The target was a DUF218 domain-containing protein from Cyanophyceae.

Target sequence: MVSHVVVTEGLVFREDLAQHYFLSNYFEAVLKQVLKQVSETEKVYISPGNCFDCPESEEDYAAKYLINSRPELKVFVPKTIKDRPYLDTFDNARLLRKWLEQQEQWPLGEVILYCNKPHALRSQLMFKLCGYNVQQVMTSYPELANRTMPLRLVFYHYLPAHLLYELVALVYNVIRFYQSKNSLKN

Starting binder sequence: QEISFEFEDYDLTEDEREFFIDLIQRFLDYMRRNNPDFDDDGDEDFEFTIKFFEEALEWLENGGEYRPKQ

Computed backbone of the complex, before any changes:
Amino acid sequence: MVSHVVVTEGLVFREDLAQHYFLSNYFEAVLKQVLKQVSETEKVYISPGNCFDCPESEEDYAAKYLINSRPELKVFVPKTIKDRPYLDTFDNARLLRKWLEQQEQWPLGEVILYCNKPHALRSQLMFKLCGYNVQQVMTSYPELANRTMPLRLVFYHYLPAHLLYELVALVYNVIRFYQSKNSLKN
Amino acid sequence: QEISFEFEDYDLTEDEREFFIDLIQRFLDYMRRNNPDFDDDGDEDFEFTIKFFEEALEWLENGGEYRPKQ
């Protein structure tokens, strides 16, 4: 039986009525894929994420979205200390593993990883380097044609620009991983 | 098991493709030159990381299409 692992994909401010959660369209697309693919007997783990000045974390909002849509799902939100002011993909994988080890659930066995399409390179490499048995990556991408796009989102609309961002972030995360690994060795 | 490069359809121009190839090649050269900084005791993590970037280069050179191993 496979485990499902969700990479957190951002919160945004919503301009309309005051709402208690602020999932980005990119994150909603990922969570919709989870709702489509996961059977009621399988476990869903949400990696630890950031708050982005929202009242709750990415993983808390994601769990609410999934449970509100399918209350029978087995959704796990890790309770681990977030040891940096900003968590990147290496931290998402590292901190989820730390929590799983504390729960005596590590290793997970076969993993299906859920993320946005451009994020798949960094997500796949970081989770595999952190020891996850990633068998499949399920990617999602929101429909951008249905929305007015402000200048700040042009980056995500133009996939080659998004790929550039992801490659730069990937290089940074690789360096962080090996710095962390070498520190433990010494 | 399947690497998910095939799941991403980027409509790159020739100039964009060449730019990303150069970027990845420069990072590969950096990693190879600085092997002691990336773990020099034969750890399979380093070999896997190198292979991952080499496969990304192959993907970019072939226009992002899947090519099964021979």

All structures and effects on binding described here were predicted by computation, and none was measured in a laboratory.

## Trial 1: Positions 1 and 12

The first trial swapped two binder loop residues, Q to T at position 1 and L to W at position 12. Q1 had no steady target contact, while L12 lay against the target's P160 and L163. With these swaps in place, the target was predicted to be engaged far worse than by the starting design, which remained the template for further swaps. The variant could not be placed reliably; tryptophan may have been too bulky for the leucine's site.

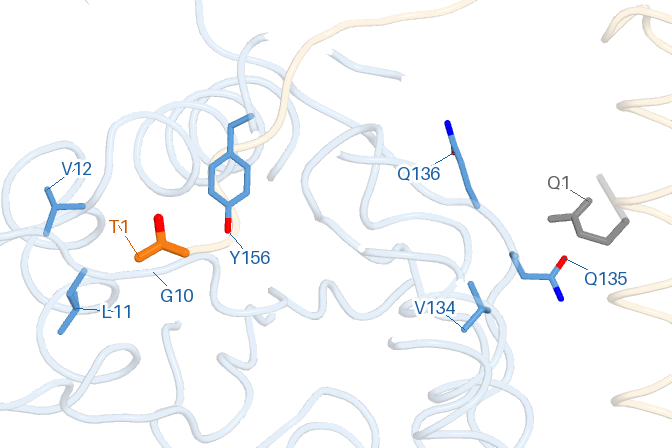
Q to T at position 1, with the variant laid onto the earlier pose, showing the old side chain in gray, the new in orange and target residues including V12, V134 and Q136 in blue. Here and below, any dashes link polar atoms that lie close in one sampled model; a bond that most other predictions lack is treated as absent in the text.

## Trial 2: Positions 23 and 56

The swaps were L to F at position 23, in the binder's first helix, and A to I at position 56, in its second. L23 touched the target's L167, and A56 had no stable partner. The model suggested that the pair left affinity higher than before, and both entered the template. F23 reached the target's V168 and V171 as well as L167, and I56 met L121, although the binder's F53 lost L125. The larger side chains probably buried more hydrophobic surface, but their contributions could not be separated.

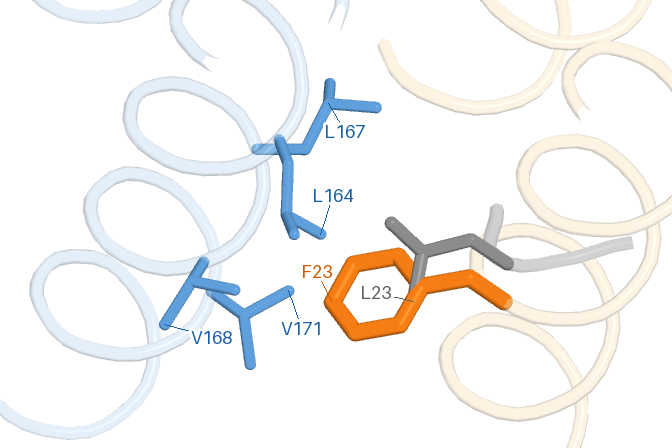
L to F at position 23, with target L164, L167, V168 and V171.

## Trial 3: Positions 48 and 53

Both swaps lay in the second helix: F to E at position 48 and F to L at position 53. F48 rested on the target's L125 and K128, and F53 on L170, V171 and V174. With these applied, predicted binding was greatly reduced, and neither was kept. E48 touched the target's L129 instead, L53 only grazed L170, and the binder's F27 lost I175. A carboxylate suits a nonpolar surface poorly, and leucine apparently could not span the patch the ring had covered.

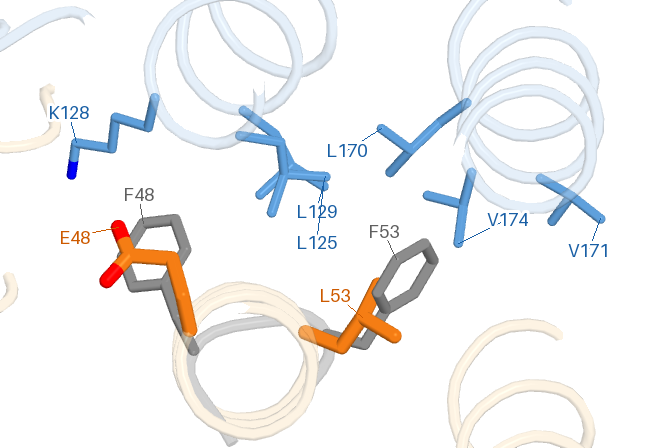
F to E at position 48 and F to L at position 53, with target L125, K128, L129, L170, V171 and V174.

## Trial 4: Positions 5 and 23

This trial combined F to K at position 5, a loop site against the target's L121, with F to I at position 23, which covered L167, V168 and V171. The variant's affinity was estimated to be far lower than that of the template, which was retained. No dependable binding arrangement emerged. A charge beside leucine and the shorter reach of isoleucine were both plausible causes.

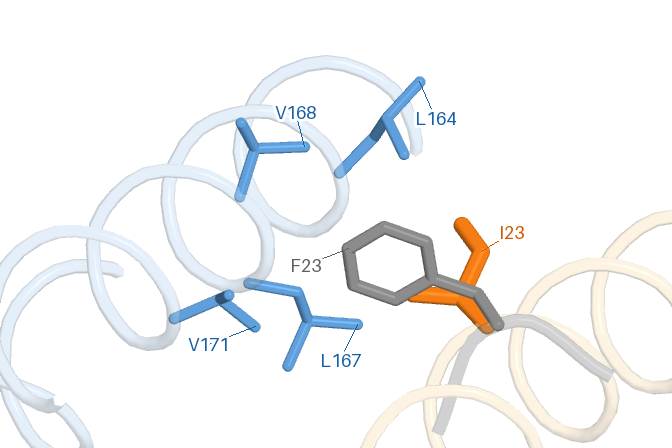
F to I at position 23, with target L164, L167, V168 and V171.

## Trial 5: Positions 52 and 53

Neighbors in the second helix were swapped, F to R at position 52 and F to V at position 53. F52 contacted the target's L121, Q124 and L125, and F53 its L170, V171 and V174. Binding was expected to be much weaker than the template's, and the variant was discarded. Its position on the target was uncertain, perhaps because a charged side chain and a small one could not replace adjacent rings on a largely nonpolar surface.

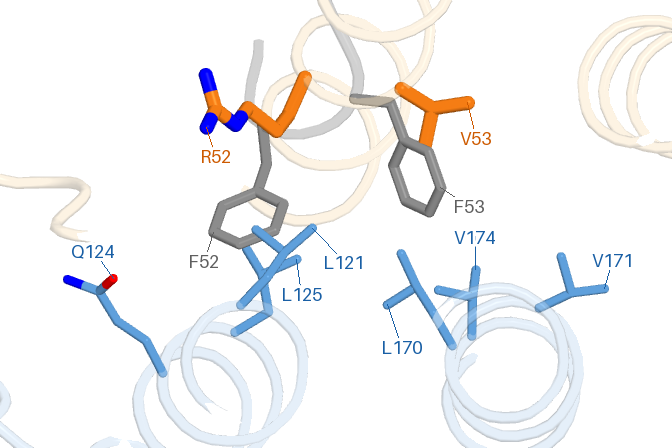
F to R at position 52 and F to V at position 53, with target L121, Q124, L125, L170, V171 and V174.

## Trial 6: Positions 12 and 56

Here L to V at position 12 accompanied I to Y at position 56. L12 touched the target's P160 and L163, and I56 its L121. With both in place, the target was engaged far worse in the prediction, so the template stood. V12 merely brushed P160, while Y56 still met L121. Backbone hydrogen bonds from the binder's E2 and S4 to the target's K128 and Q124 disappeared. Valine was probably too short, and tyrosine may have shifted the fit.

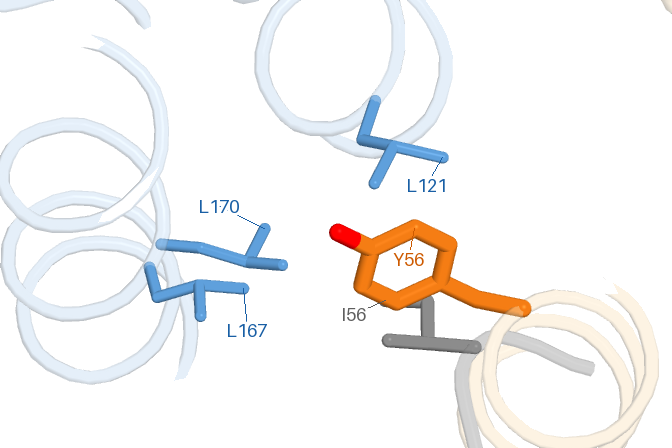
I to Y at position 56, with target L121, L167 and L170.

## Trial 7: Positions 10 and 12

The loop swaps were Y to F at position 10 and L to R at position 12. Both original residues lay on the target's L163, with Y10 also touching L159 and L12 touching P160. The model suggested that affinity was left far lower than before, and neither swap was adopted. It found no convincing placement. Arginine on a nonpolar patch seemed the likelier cause, although loss of the tyrosine hydroxyl was not tested alone.

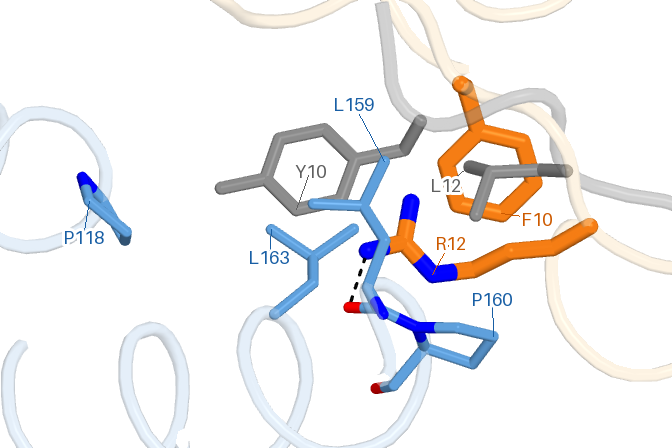
Y to F at position 10 and L to R at position 12, with target P118, L159, P160 and L163.

## Trial 8: Positions 10 and 23

Y to H at position 10 was paired with F to I at position 23. Y10 contacted the target's L159 and L163, and F23 its L167, V168 and V171. With these applied, modelled binding was sharply reduced, and the template was unchanged. The complex was again poorly defined. Isoleucine at position 23 was shared with trial 4, which cast suspicion on it, but the smaller, more polar histidine may also have suited the leucines badly.

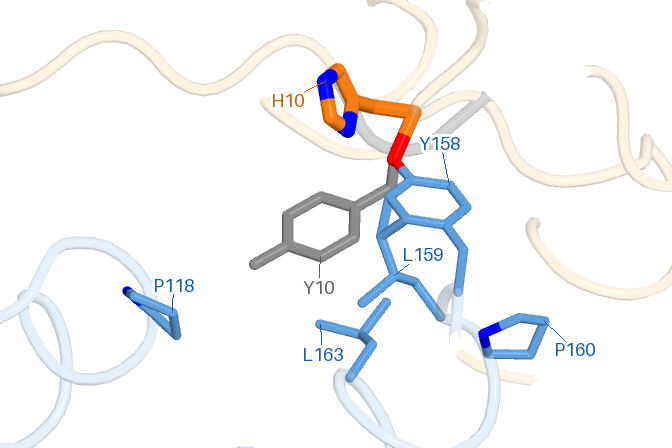
Y to H at position 10, with target P118, Y158, L159, P160 and L163.

## Trial 9: Positions 5 and 53

The swaps were F to L at position 5, beside the target's L121, and F to Q at position 53, over L170, V171 and V174. Affinity was estimated to be far below the template's, and both were dropped. L5 kept its contact with L121, but Q53 only skimmed the target's L125 and L170, and the binder's F27 lost I175. Together with the leucine and valine variants, this suggested that position 53 needed a large hydrophobic side chain.

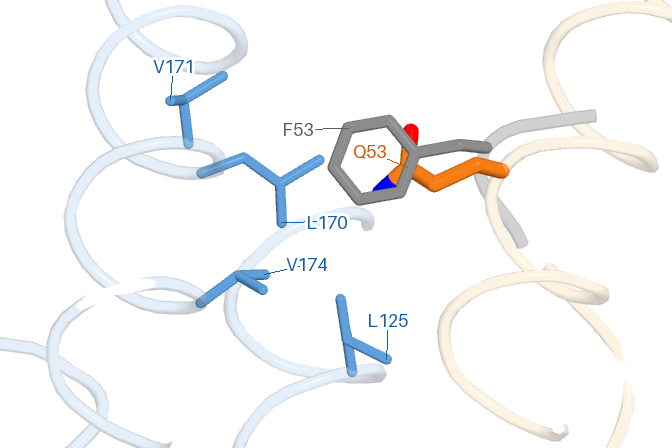
F to Q at position 53, with target L125, L170, V171 and V174.

## Trial 10: Positions 5 and 23

F to W at position 5 came with F to S at position 23, replacing the rings against the target's L121 and its L167, V168 and V171, respectively. Binding was expected to be far weaker than the template's, and the variant was set aside. Neither new residue held a steady target contact, and the binder's I24 lost L167. Serine offered little nonpolar surface, while tryptophan may have been too large for its site.

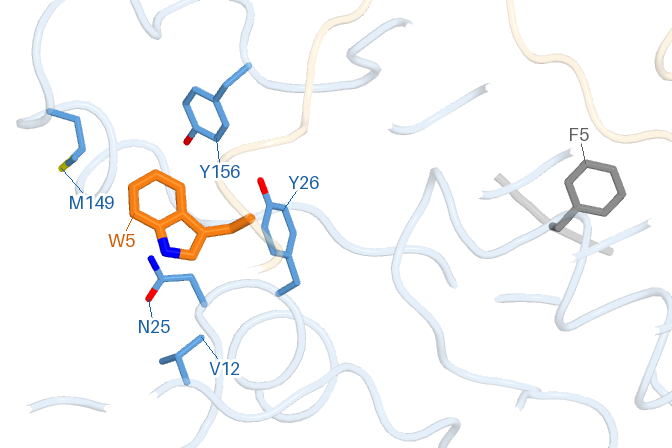
F to W at position 5, with the old binder laid onto the new pose and target V12, N25, Y26, M149 and Y156.

## Trial 11: Positions 1 and 8

The swaps, both in the opening loop, were Q to M at position 1 and E to A at position 8. In the template, Q1 touched the target's K128 and E8 formed a salt bridge with K117. With these in place, the target was predicted to be engaged about as well as by the template, which was kept. M1 still touched K128, A8 scarcely reached K117, and the binder's E16 lost its hydrogen bond to Y158. The salt bridge appeared dispensable, perhaps because water competes for exposed charges.

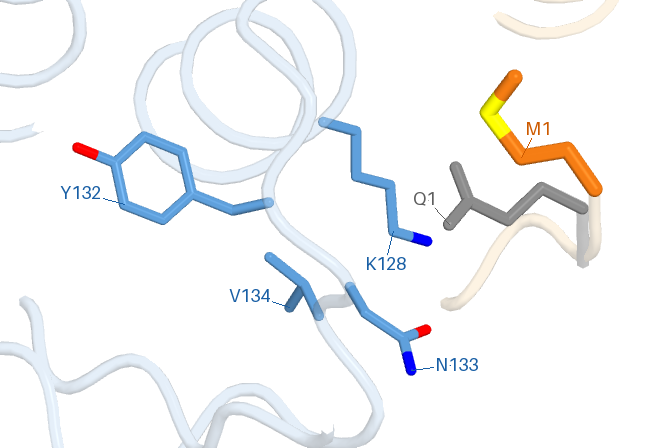
Q to M at position 1, with target K128, Y132, N133 and V134.

## Trial 12: Positions 5 and 52

This trial joined F to Y at position 5 and F to I at position 52. Both phenylalanines touched the target's L121, and F52 also met Q124 and L125. The model suggested that affinity ended lower than before, and neither swap was carried forward. Y5 added the target's P118 and A120, but I52 retained only L125. Elsewhere, the binder gained some contacts and lost others, including the hydrogen bond from E16 to the target's Y158. Reduced coverage at position 52 may have outweighed the gains.

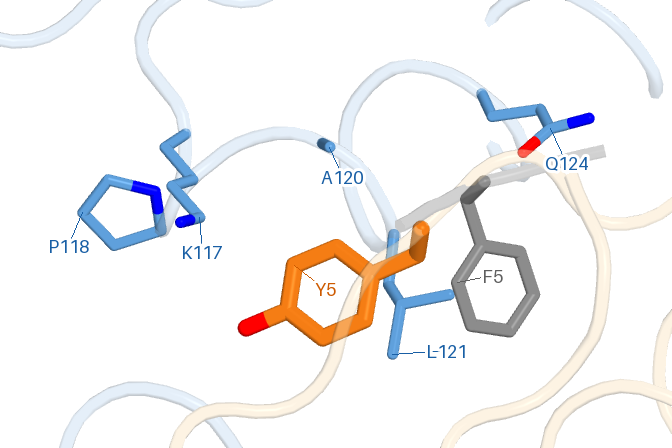
F to Y at position 5, with target K117, P118, A120, L121 and Q124.

## Trial 13: Positions 8 and 52

E to Q at position 8 was combined with F to Y at position 52. E8 paired with the target's K117, and F52 lay across L121, Q124 and L125. With these applied, predicted binding was enhanced, and the variant became the template. Y52 kept the ring's contacts and added a hydrogen bond to the backbone of L121, while Q8 lightly touched the target's K117, P118 and Y141. The binder's Y10 gained H162, though F19 lost L164. Adding a polar bond without sacrificing packing was a plausible explanation, but neither swap was isolated.

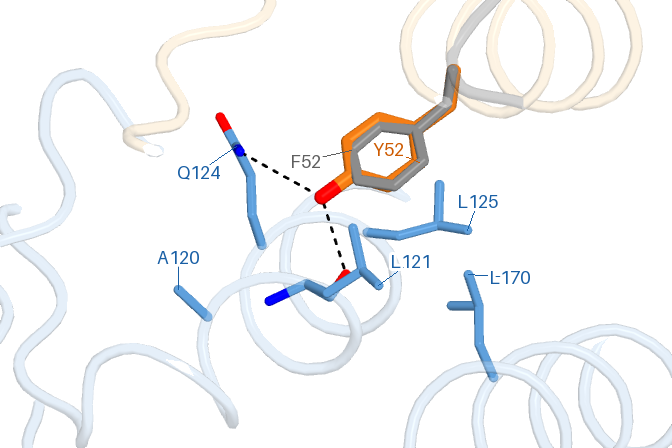
F to Y at position 52, with target A120, L121, Q124, L125 and L170.

## Trial 14: Positions 7 and 16

The swaps were F to L at position 7, in the loop, and E to D at position 16, in the first helix. F7 touched the target's L121, while E16 hydrogen-bonded to Y158 and lay against P160. The variant's affinity was estimated to be lower than the template's, and it was not retained. L7 had no lasting contact, and D16 lost the hydrogen bond and hardly reached P160. Both replacements were probably too short.

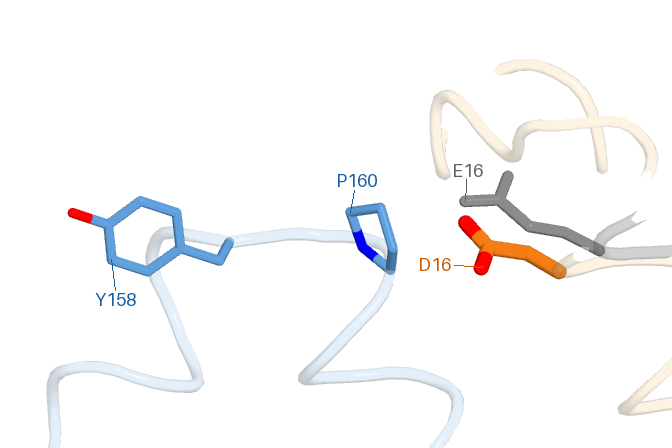
E to D at position 16, with target Y158 and P160.

## Trial 15: Positions 38 and 55

F to L at position 38, in the loop between the helices, accompanied E to A at position 55, in the second helix. F38 touched the target's Y178, and E55 had no steady partner. Binding was expected to be stronger than the template's, and both swaps were carried forward. L38 kept Y178, and A55 remained off the interface. The binder's F19 regained the target's L164 and F46 settled against Y178, while D43 lost its salt bridge to K181. The contacts offered no clear explanation, though alanine may have stabilized the helix.

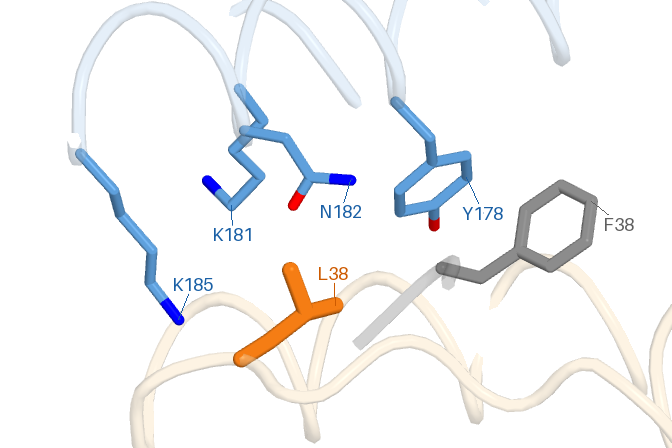
F to L at position 38, with the old binder laid onto the new pose and target Y178, K181, N182 and K185.

## Trial 16: Positions 16 and 48

E to D at position 16 was paired with F to Y at position 48. E16 contacted the target's Y158 and P160, and F48 its L125 and K128. With these in place, the target was engaged worse in the model, and the template stood. Y48 preserved the ring's contacts, but D16 touched only P160, and the binder's S4 lost a hydrogen bond to Q124. The missing bond to Y158 echoed trial 14, although trial 11 had lost it without evident cost, so it was unlikely to be the whole explanation.

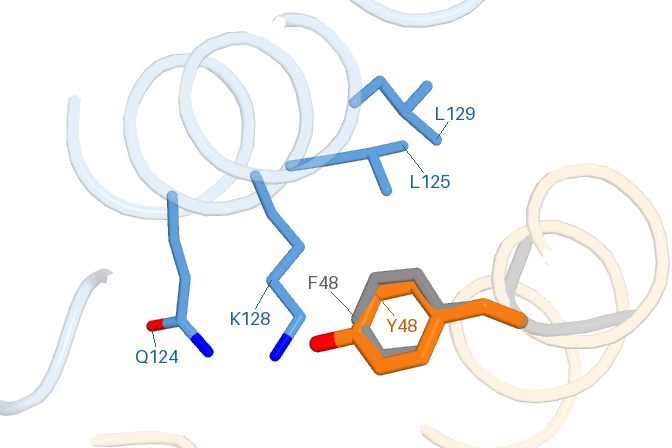
F to Y at position 48, with target Q124, L125, K128 and L129.

## What the predictions favored

The best design came from trial 15 and carried Q8, F23, L38, Y52, A55 and I56. It had a confidently modelled interface and was predicted to bind far better than the starting design.

Final binder sequence: QEISFEFQDYDLTEDEREFFIDFIQRFLDYMRRNNPDLDDDGDEDFEFTIKYFEAILEWLENGGEYRPKQ

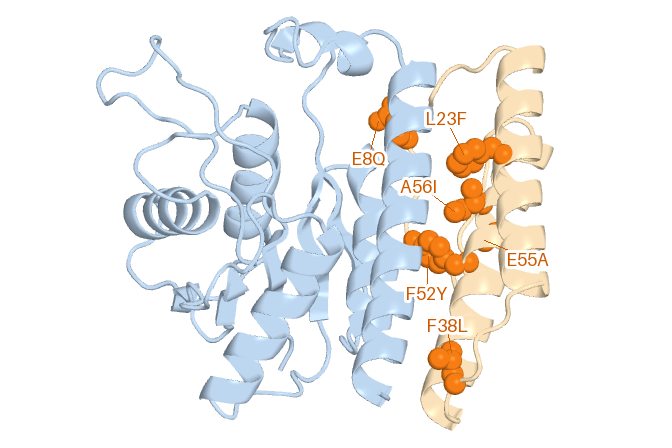
The final complex, with the target in pale blue, the binder in pale orange and side chains that differ from the start as orange spheres.

The predictions favored broad hydrophobic coverage of the target's helices. Phenylalanines at binder positions 23 and 53 covered the stretch from L167 to V174, supported by the untested F20 and F27. Around the target's L121 and L125, the preferred residues were phenylalanine at positions 5, 7 and 48, isoleucine at 56, and tyrosine at 52, which supplied both a ring and a hydrogen bond. Near the target's Y158 to L163, the model preferred tyrosine at binder position 10, leucine at 12 and glutamate over aspartate at 16. Leucine sufficed at position 38, against the target's Y178, and position 8 needed no charge.

Because swaps came in pairs, each preference remained an inference. Overall, the predictions argued against placing charged or small polar residues on the nonpolar patches, shrinking the rings at positions 23, 52 and 53, or assuming that more bulk would help at positions 5, 12 and 56.